The target is riboflavin synthase from Hyphomicrobiales, the enzyme that performs the final step in making vitamin B2. The binder is an 83-residue minibinder built from three helices. Both the structures and the verdicts on binding are computed, drawn from predicted interfaces and not from any experiment.

Target sequence: MNILFTGIITDVGEIESINLDNGKIKISSIFNHEDIDLGASICCSGICLTVVEKNKFNDNSYFCFEVSQETISRSSVKFWKNHTKINLEKSLKFGDEVGGHLVTGHVDYLGEIDSIIKSKNSNVFKIKYPNKYKKFVASKGSICLDGISLTINDVFDDFFSVNIIPHTEENTSWSSVSKGDSVNIEFDVLARYVSRQLEERL

Starting design: SEARRRARRLARRLISEFARDFRRKLARRKGGVTVRAVVEVYNEVRAEYRDEMRRAGVPADAPEWLQLEFGILAELARVLPEL

Modelled complex:
């Protein structure tokens, strides 16, 4: 089954427990565990993970995942610890709006927040990335950062910028990020597809 | 229902117009056909079409949003080899 997301975050969960040696992760959420089957996919800060266990305790659901060592090494998972905030999105269903863009939950690169410039209506985040990916980063294009669908403002050789309005900042893990923090980056699948098609003609 | 039929007709019309609207916008850009230009123009047309759907009152949970999304992606795939 093809699993897709939109980059619209519907809950900010927390790491309840994590063991990086065996890749077992438990995340708390306000999602109703009865709505999520074992084997279903949840996008966790940009990483598509499969639910292998679920339970409920008090008013929270808890979902357990198993993460490969490859995913740990090439994503922010290697920095996750108890109480780390995790952006959560259930997989796209028929009838859902694509409020952001098509997101796969497969991290392309582990980027870094270069700087945050505060303004009265939004914050401008500069995200550092390798210049080799510049062809996938277009002004007014989409990008997925920690599972969040965002519109790209400015593009430079070594970084690009996004504007984060208060609503998005307050309702995602980005309420608590700082300069130097790692960021899971997924480039727009559209840009990858177009790049492949044009390269085949060159 | 009538609202659903209107939404479906709007999505189909927008999809059918995509190749023309995309080619028109792309042709006005300087610098030739690049990944960046194609992606920027695609996103501009997509944004305009989504605005039309919103103005027409298409409910947020209507399946026509996915119909539009995949329809214009399919049209782009059809147009790319011809550029």

The starting design faces the target with its second and third helices, while its first helix makes no listed contact. Two target regions matter most. One is a greasy helix running from Leu190 to Arg201, which meets the binder's Val35, Val38, Val39, Tyr42, Ala77 and Leu80. The other is the loop from Glu97 to Leu102, where the binder's Arg50 forms a salt bridge with target Glu97 and its Leu66 and Phe70 rest on hydrophobic side chains. This design is the first current lead.

### Variant 1: R50V and F70W

In the current lead, Arg50 on helix 2 pairs with target Glu97 and hydrogen-bonds to the backbone of target Val98. Phe70 on helix 3 nestles against target Leu4 and Leu102. The edits put valine at 50 and tryptophan at 70.

The predicted consequence for complex formation is a loss, so the lead stays. The model finds no placement it trusts, leaving no new contacts to read. One likely cost is that valine, uncharged and nonpolar, cannot replace arginine's salt bridge, though F70W may share the blame.

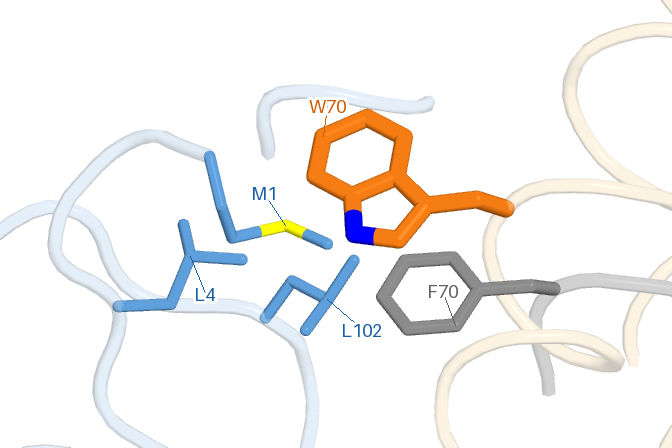
Close-up of F70W, with the old side chain in gray, the new one in orange and target residues Met1, Leu4 and Leu102 in blue. Each close-up shows one of several predicted models, with close polar atoms joined by dashes; the discussion ignores those that don't recur across predictions.

### Variant 2: V33L and D61N

Val33, in the loop before helix 2, sits against target Leu198. Asp61, in the loop before helix 3, only grazes target Gly95. The edits are leucine at 33 and asparagine at 61.

Here is the model's call: binding is up, and this variant becomes the current lead. Leu33 still covers target Leu198, and Asn61 still just grazes Gly95, while the binder's Glu40 loses its contact with target Ala138. Leucine's larger hydrophobic surface may help, but the two edits are not separated.

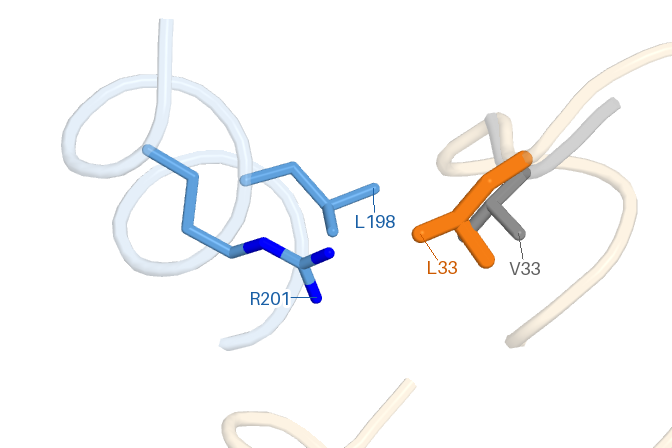
Close-up of V33L beside target residues Leu198 and Arg201.

### Variant 3: R46K, L76S and P81L

Arg46 on helix 2 hydrogen-bonds to the backbone of target Gly100. On helix 3, Leu76 lightly meets target Leu190 and Val194, and Pro81 skims target Arg201. The edits bring in lysine, serine and leucine, respectively.

The predicted effect is unfavorable for binding, and the lead is unchanged. No trustworthy pose emerges, so the contacts cannot say which edit matters. Placing polar serine near a greasy patch is one plausible cost.

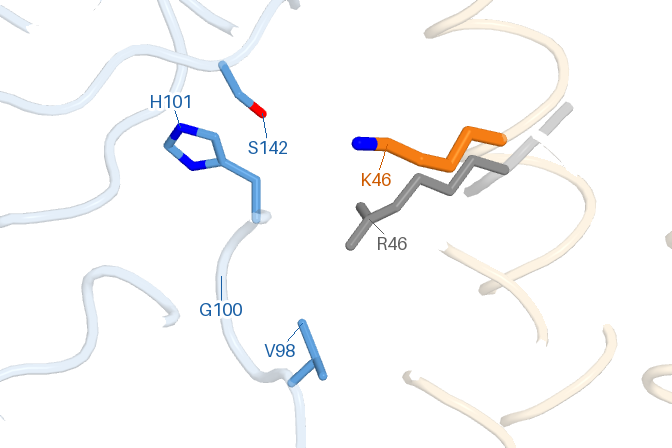
Close-up of R46K near target residues Val98, Gly100, His101 and Ser142.

### Variant 4: E40Q and Y42V

Both positions are on helix 2. Glu40 lightly touches target Ala138 and Ser139, and Tyr42 lies against target Leu190. The edits are glutamine at 40 and valine at 42.

Per the model, this pair probably enhances recognition of the target, and by a large margin; it becomes the current lead. The whole pose shifts. Gln40 keeps its light touch, and Val42 grazes target Leu190 and Val194. Elsewhere, Leu33 moves from target Leu198 to Leu202, and Arg36 gains a hydrogen bond to the backbone of target Lys134. Valine's smaller size may permit the shift, but the contacts do not settle which edit drives it.

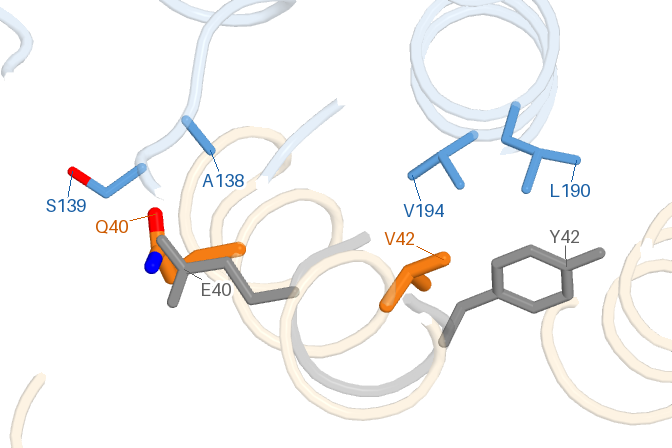
Close-up of E40Q and Y42V with target residues Ala138, Ser139, Leu190 and Val194.

### Variant 5: R46Q and L66F

In the shifted pose, Arg46 forms a salt bridge with target Asp188 and rests on target Leu190. Leu66 on helix 3 covers target Leu92 and Val98. The edits are glutamine at 46 and phenylalanine at 66.

Relative to the current lead, this variant is predicted to reduce binding, so the lead stays. Phe66 reaches more of the target, adding Thr6, Gly99, His101 and Leu102. Gln46 keeps Leu190 but, being uncharged, loses the salt bridge, and Arg36 loses its hydrogen bonds to the target's backbone. The missing charge pair is a plausible cost; extra contact at 66 evidently does not make up the difference.

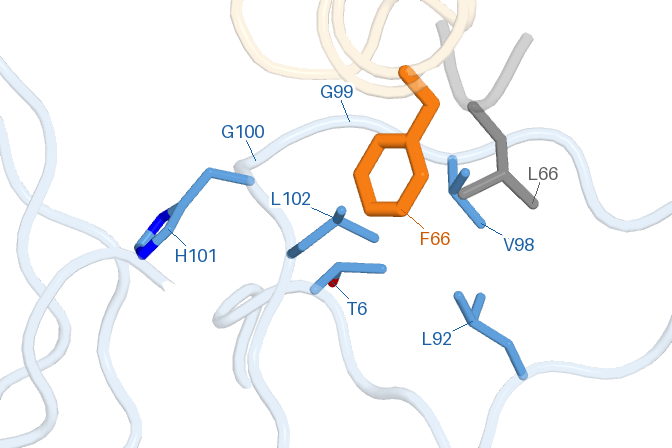
Close-up of L66F among target residues Thr6, Leu92, Val98, Gly99, Gly100, His101 and Leu102.

### Variant 6: A47F, N61I and L76P

Ala47 on helix 2 sits against target Lys140, Asn61 against target Glu97, and Leu76 against target Tyr193 and Val194. The edits are phenylalanine, isoleucine and proline.

For complex formation, the predicted consequence is a heavy loss, and the lead holds. The model offers no confident placement. Proline tends to disrupt helices, which makes L76P a natural suspect, but the other two edits are not cleared.

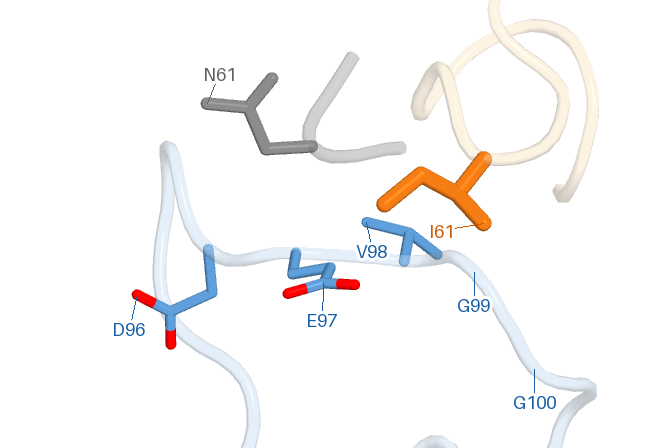
Close-up of N61I, laid onto the earlier design's pose, near target residues Asp96, Glu97, Val98, Gly99 and Gly100.

### Variant 7: N61Y and E82M

Asn61 again starts out against target Glu97. Glu82, near the end of helix 3, has no steady target contact. The edits are tyrosine at 61 and methionine at 82.

The model calls binding flat, so the lead does not change. Tyr61 still lies against target Glu97, and a backbone-to-backbone hydrogen bond now links it to target Val98. Met82 touches nothing steadily. The contacts do not explain why the added bond brings no predicted benefit.

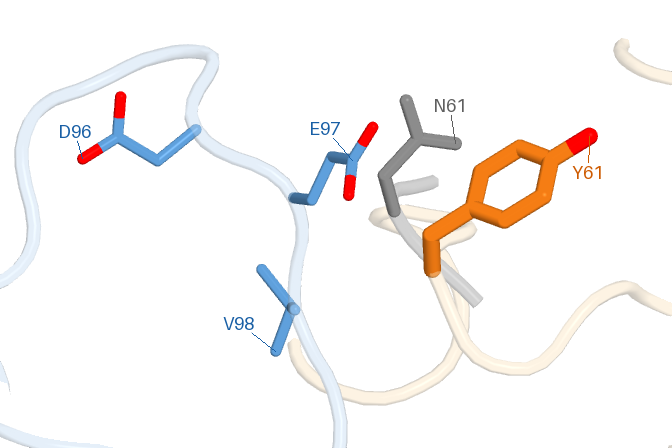
Close-up of N61Y with target residues Asp96, Glu97 and Val98.

### Variant 8: A47L and I72F

Ala47 rests on target Lys140, and Ile72 on helix 3 grazes target Leu190. The edits are leucine at 47 and phenylalanine at 72.

The predicted effect is neutral for binding, and the lead remains. Leu47 keeps the Lys140 contact, and Phe72 settles more firmly on Leu190. Against that, Arg36 loses its hydrogen bond to the backbone of target Lys134, and Phe70 loses target Leu102. Gains and losses may simply offset one another.

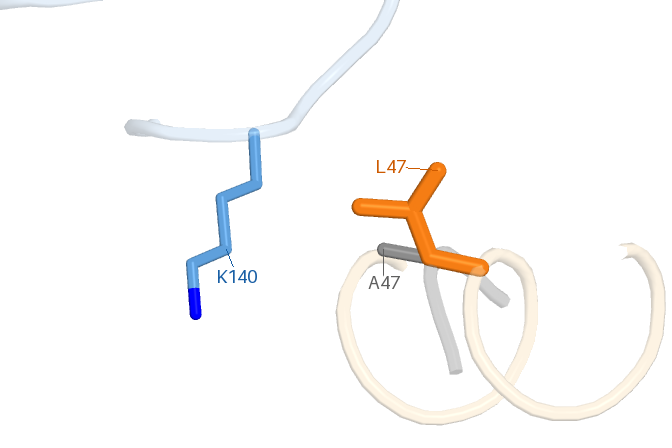
Close-up of A47L beside target residue Lys140.

### Variant 9: V35F, V39Q and A62I

Val35 on helix 2 meets target Ser195, Leu198 and Glu199. Val39, one turn on, presses against target Ala191 and Val194. Ala62, in the loop before helix 3, grazes target Val98. The edits are phenylalanine, glutamine and isoleucine.

Per the model, this set probably impairs recognition of the target, and severely; the lead stays. There is no reliable pose to inspect. Glutamine's polar side chain suits the greasy surface at Ala191 and Val194 poorly, which may contribute.

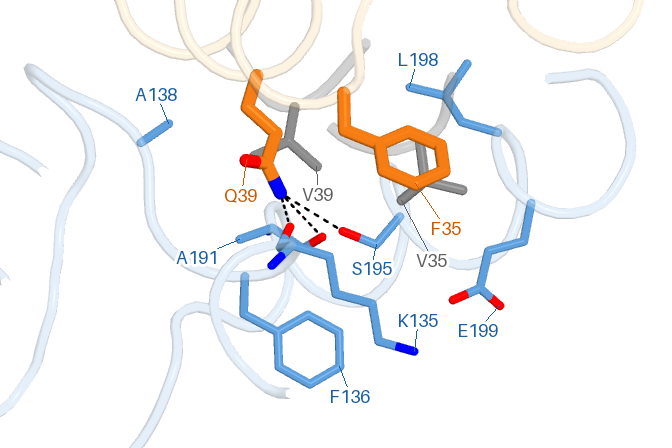
Close-up of V35F and V39Q with target residues Lys135, Phe136, Ala138, Ala191, Ser195, Leu198 and Glu199.

### Variant 10: R54A, E69D and A77E

Arg54 on helix 2 has no steady target contact. On helix 3, Glu69 lies against target Leu102 and Ala77 grazes target Tyr193. The edits are alanine, aspartate and glutamate.

Compared with the current lead, this variant is predicted to improve binding, and it takes over as the lead. Ala54 remains free of the target and Asp69 keeps Leu102. Glu77 now rests properly on Tyr193, perhaps because its longer side chain reaches farther. Leu66 also gains target His101, although Arg36 loses its backbone hydrogen bonds and Arg46 loses Leu190.

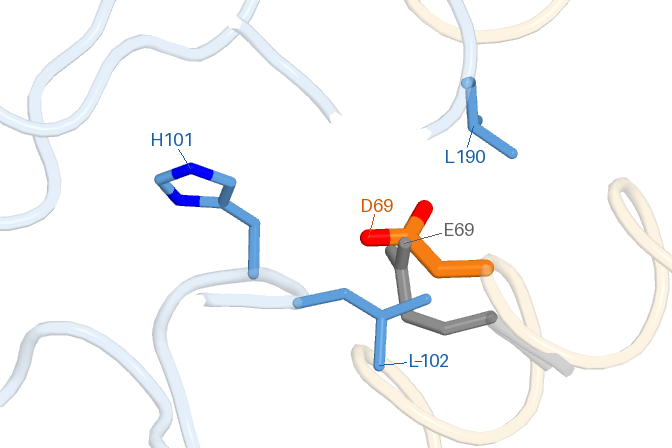
Close-up of E69D near target residues His101, Leu102 and Leu190.

### Variant 11: E17D, R28A and N43A

Glu17 and Arg28 are on helix 1, away from the target. Asn43 on helix 2 sits against target Ala138. The edits are aspartate, alanine and alanine.

The predicted consequence for complex formation is a gain, making this the current lead. Asp17 and Ala28 still touch nothing. Ala43 only brushes target Ala138, Ser139, Lys140 and Gly141, while neighboring Gln40 now covers Ala138 and hydrogen-bonds to the backbone of Ser139. The smaller residue at 43 may leave Gln40 more room.

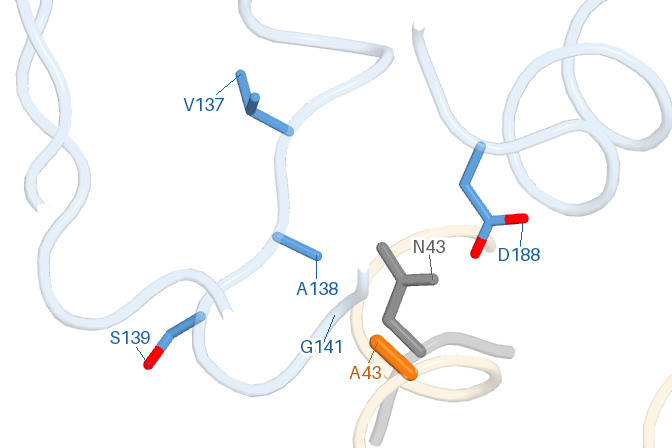
Close-up of N43A with target residues Val137, Ala138, Ser139, Gly141 and Asp188.

### Variant 12: R36M and I72K

Arg36 on helix 2 hydrogen-bonds to the backbone of target Lys134 and Val137, despite the like charge of Lys134's side chain. Ile72 rests on target Leu190. The edits are methionine at 36 and lysine at 72.

The model's call is that binding is sharply down, and the lead stays. No dependable pose results. Methionine cannot supply arginine's hydrogen bonds, a likely cost, but lysine's charge facing Leu190 could matter as much.

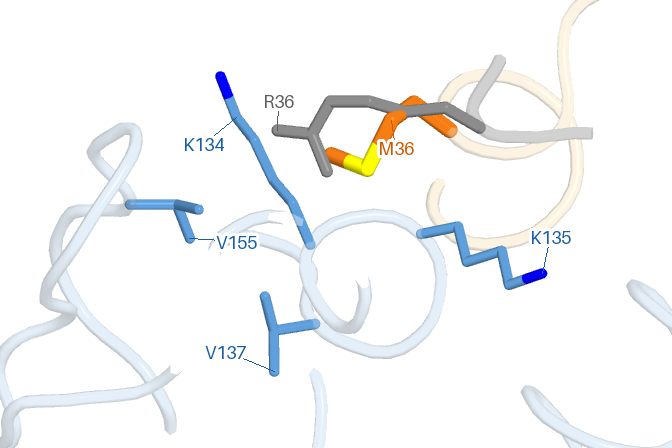
Close-up of R36M near target residues Lys134, Lys135, Val137 and Val155.

### Variant 13: F70L and E77R

Phe70 contacts target Leu4 and Leu102, and Glu77 rests on target Tyr193. The edits are leucine at 70 and arginine at 77.

The predicted effect is neutral for binding, so the lead is kept. Leu70 holds on to Leu102 but gives up Leu4, and Leu66 loses His101. Arg77 covers Tyr193 just as Glu77 does, which suggests that reach counts for more than the sign of the charge here.

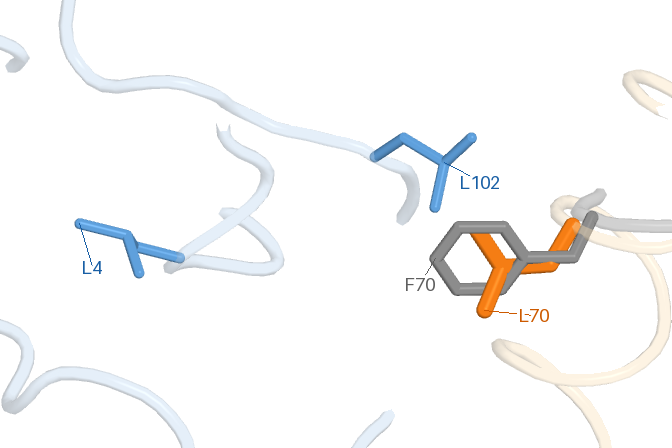
Close-up of F70L with target residues Leu4 and Leu102.

### Variant 14: R50W and L76F

Arg50 now hydrogen-bonds to the backbone of target Gly100, and Leu76 lies on target Tyr193 and Val194. The edits are tryptophan at 50 and phenylalanine at 76.

Per the model, the pair probably impairs recognition of the target, by a wide margin, and the lead stands. Trp50 merely brushes Gly100, and Phe76 keeps Val194 but loses Tyr193. Arg46 regains its salt bridge with target Asp188, yet Val38, Asp69 and Phe70 each lose a contact. The lost hydrogen bond at 50 is a reasonable suspect.

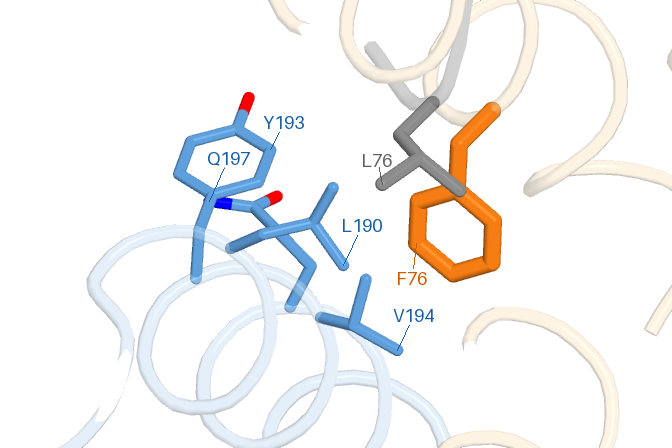
Close-up of L76F with target residues Leu190, Tyr193, Val194 and Gln197.

### Variant 15: A60V, A62R and I72R

Ala60 and Ala62, in the loop before helix 3, graze target Gly99 and Val98. Ile72 rests on target Leu190. The edits are valine, arginine and arginine.

Relative to the current lead, this variant is predicted to reduce binding greatly, and the lead is retained. Val60 loses its touch, Arg62 still grazes Val98, and Arg72 only skims Leu190. A charged side chain is a poor match for leucine, a likely part of the cost.

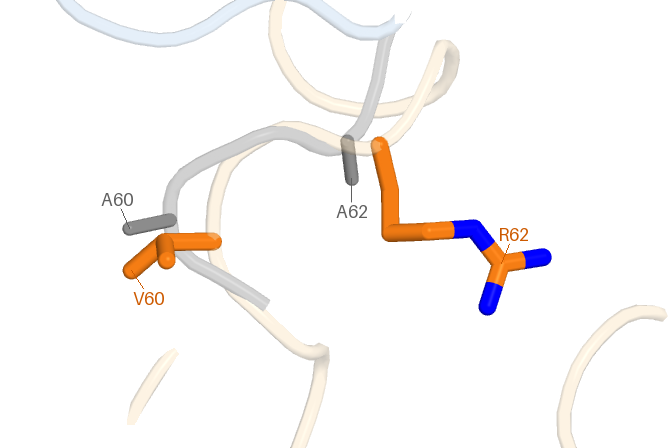
Close-up of A60V and A62R, where no target residue is close enough to be drawn.

### Variant 16: R46N and A62E

Arg46 now hydrogen-bonds to target Ser142, and Ala62 grazes target Val98. The edits are asparagine at 46 and glutamate at 62.

For complex formation, the predicted consequence is a loss, and the lead stays. Glu62 gains a backbone-to-backbone hydrogen bond with Val98, and Asp69 gains one to the backbone of target Leu102. Asn46, though, only grazes Leu190; its shorter side chain probably cannot reach Ser142.

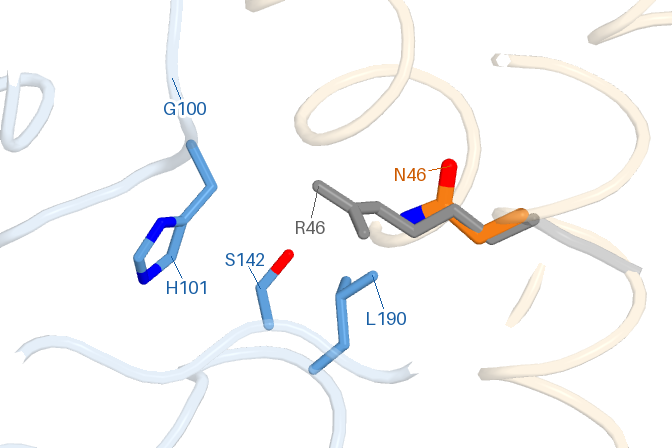
Close-up of R46N near target residues Gly100, His101, Ser142 and Leu190.

### The final design

The best design overall is Variant 11, which carries the edits of Variants 2, 4, 10 and 11. It is predicted to bind far better than the starting design.

Final design: SEARRRARRLARRLISDFARDFRRKLAARKGGLTVRAVVQVVAEVRAEYRDEMARAGVPANAPEWLQLDFGILAELERVLPEL

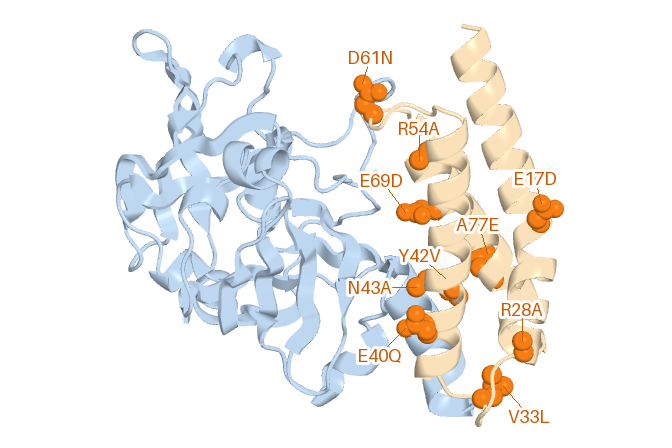
The whole final complex, with the target in pale blue, the binder in pale orange and the side chains that differ from the start as orange spheres.

### What this target wants from a binder

The predictions favor a greasy face against the target's 190–202 stretch: leucine at 33, valines at 35, 38 and 39, and leucines at 73, 76 and 80. Serine, proline and phenylalanine at 76 all appear in losing variants, always with other edits. At 72, the side chain should stay hydrophobic: phenylalanine is tolerated, while both variants with a positive charge there fare far worse, again in company.

Around this face, arginines at 36, 46 and 50 supply polar contacts. Every variant that replaces one is predicted to be worse, including lysine, glutamine and asparagine at 46, though no arginine is tested alone. Gln40 adds a hydrogen bond near target Ser139, beside a small alanine at 43.

Position 70 wants a hydrophobic residue: phenylalanine or leucine serves, while tryptophan appears only in a losing pair. Position 77 favors a side chain long enough to cover target Tyr193, with either charge. At 61, asparagine and tyrosine both suit. The things to avoid are polar or charged groups facing the greasy helix, the loss of the arginines, and the assumption that more contact always means stronger predicted binding.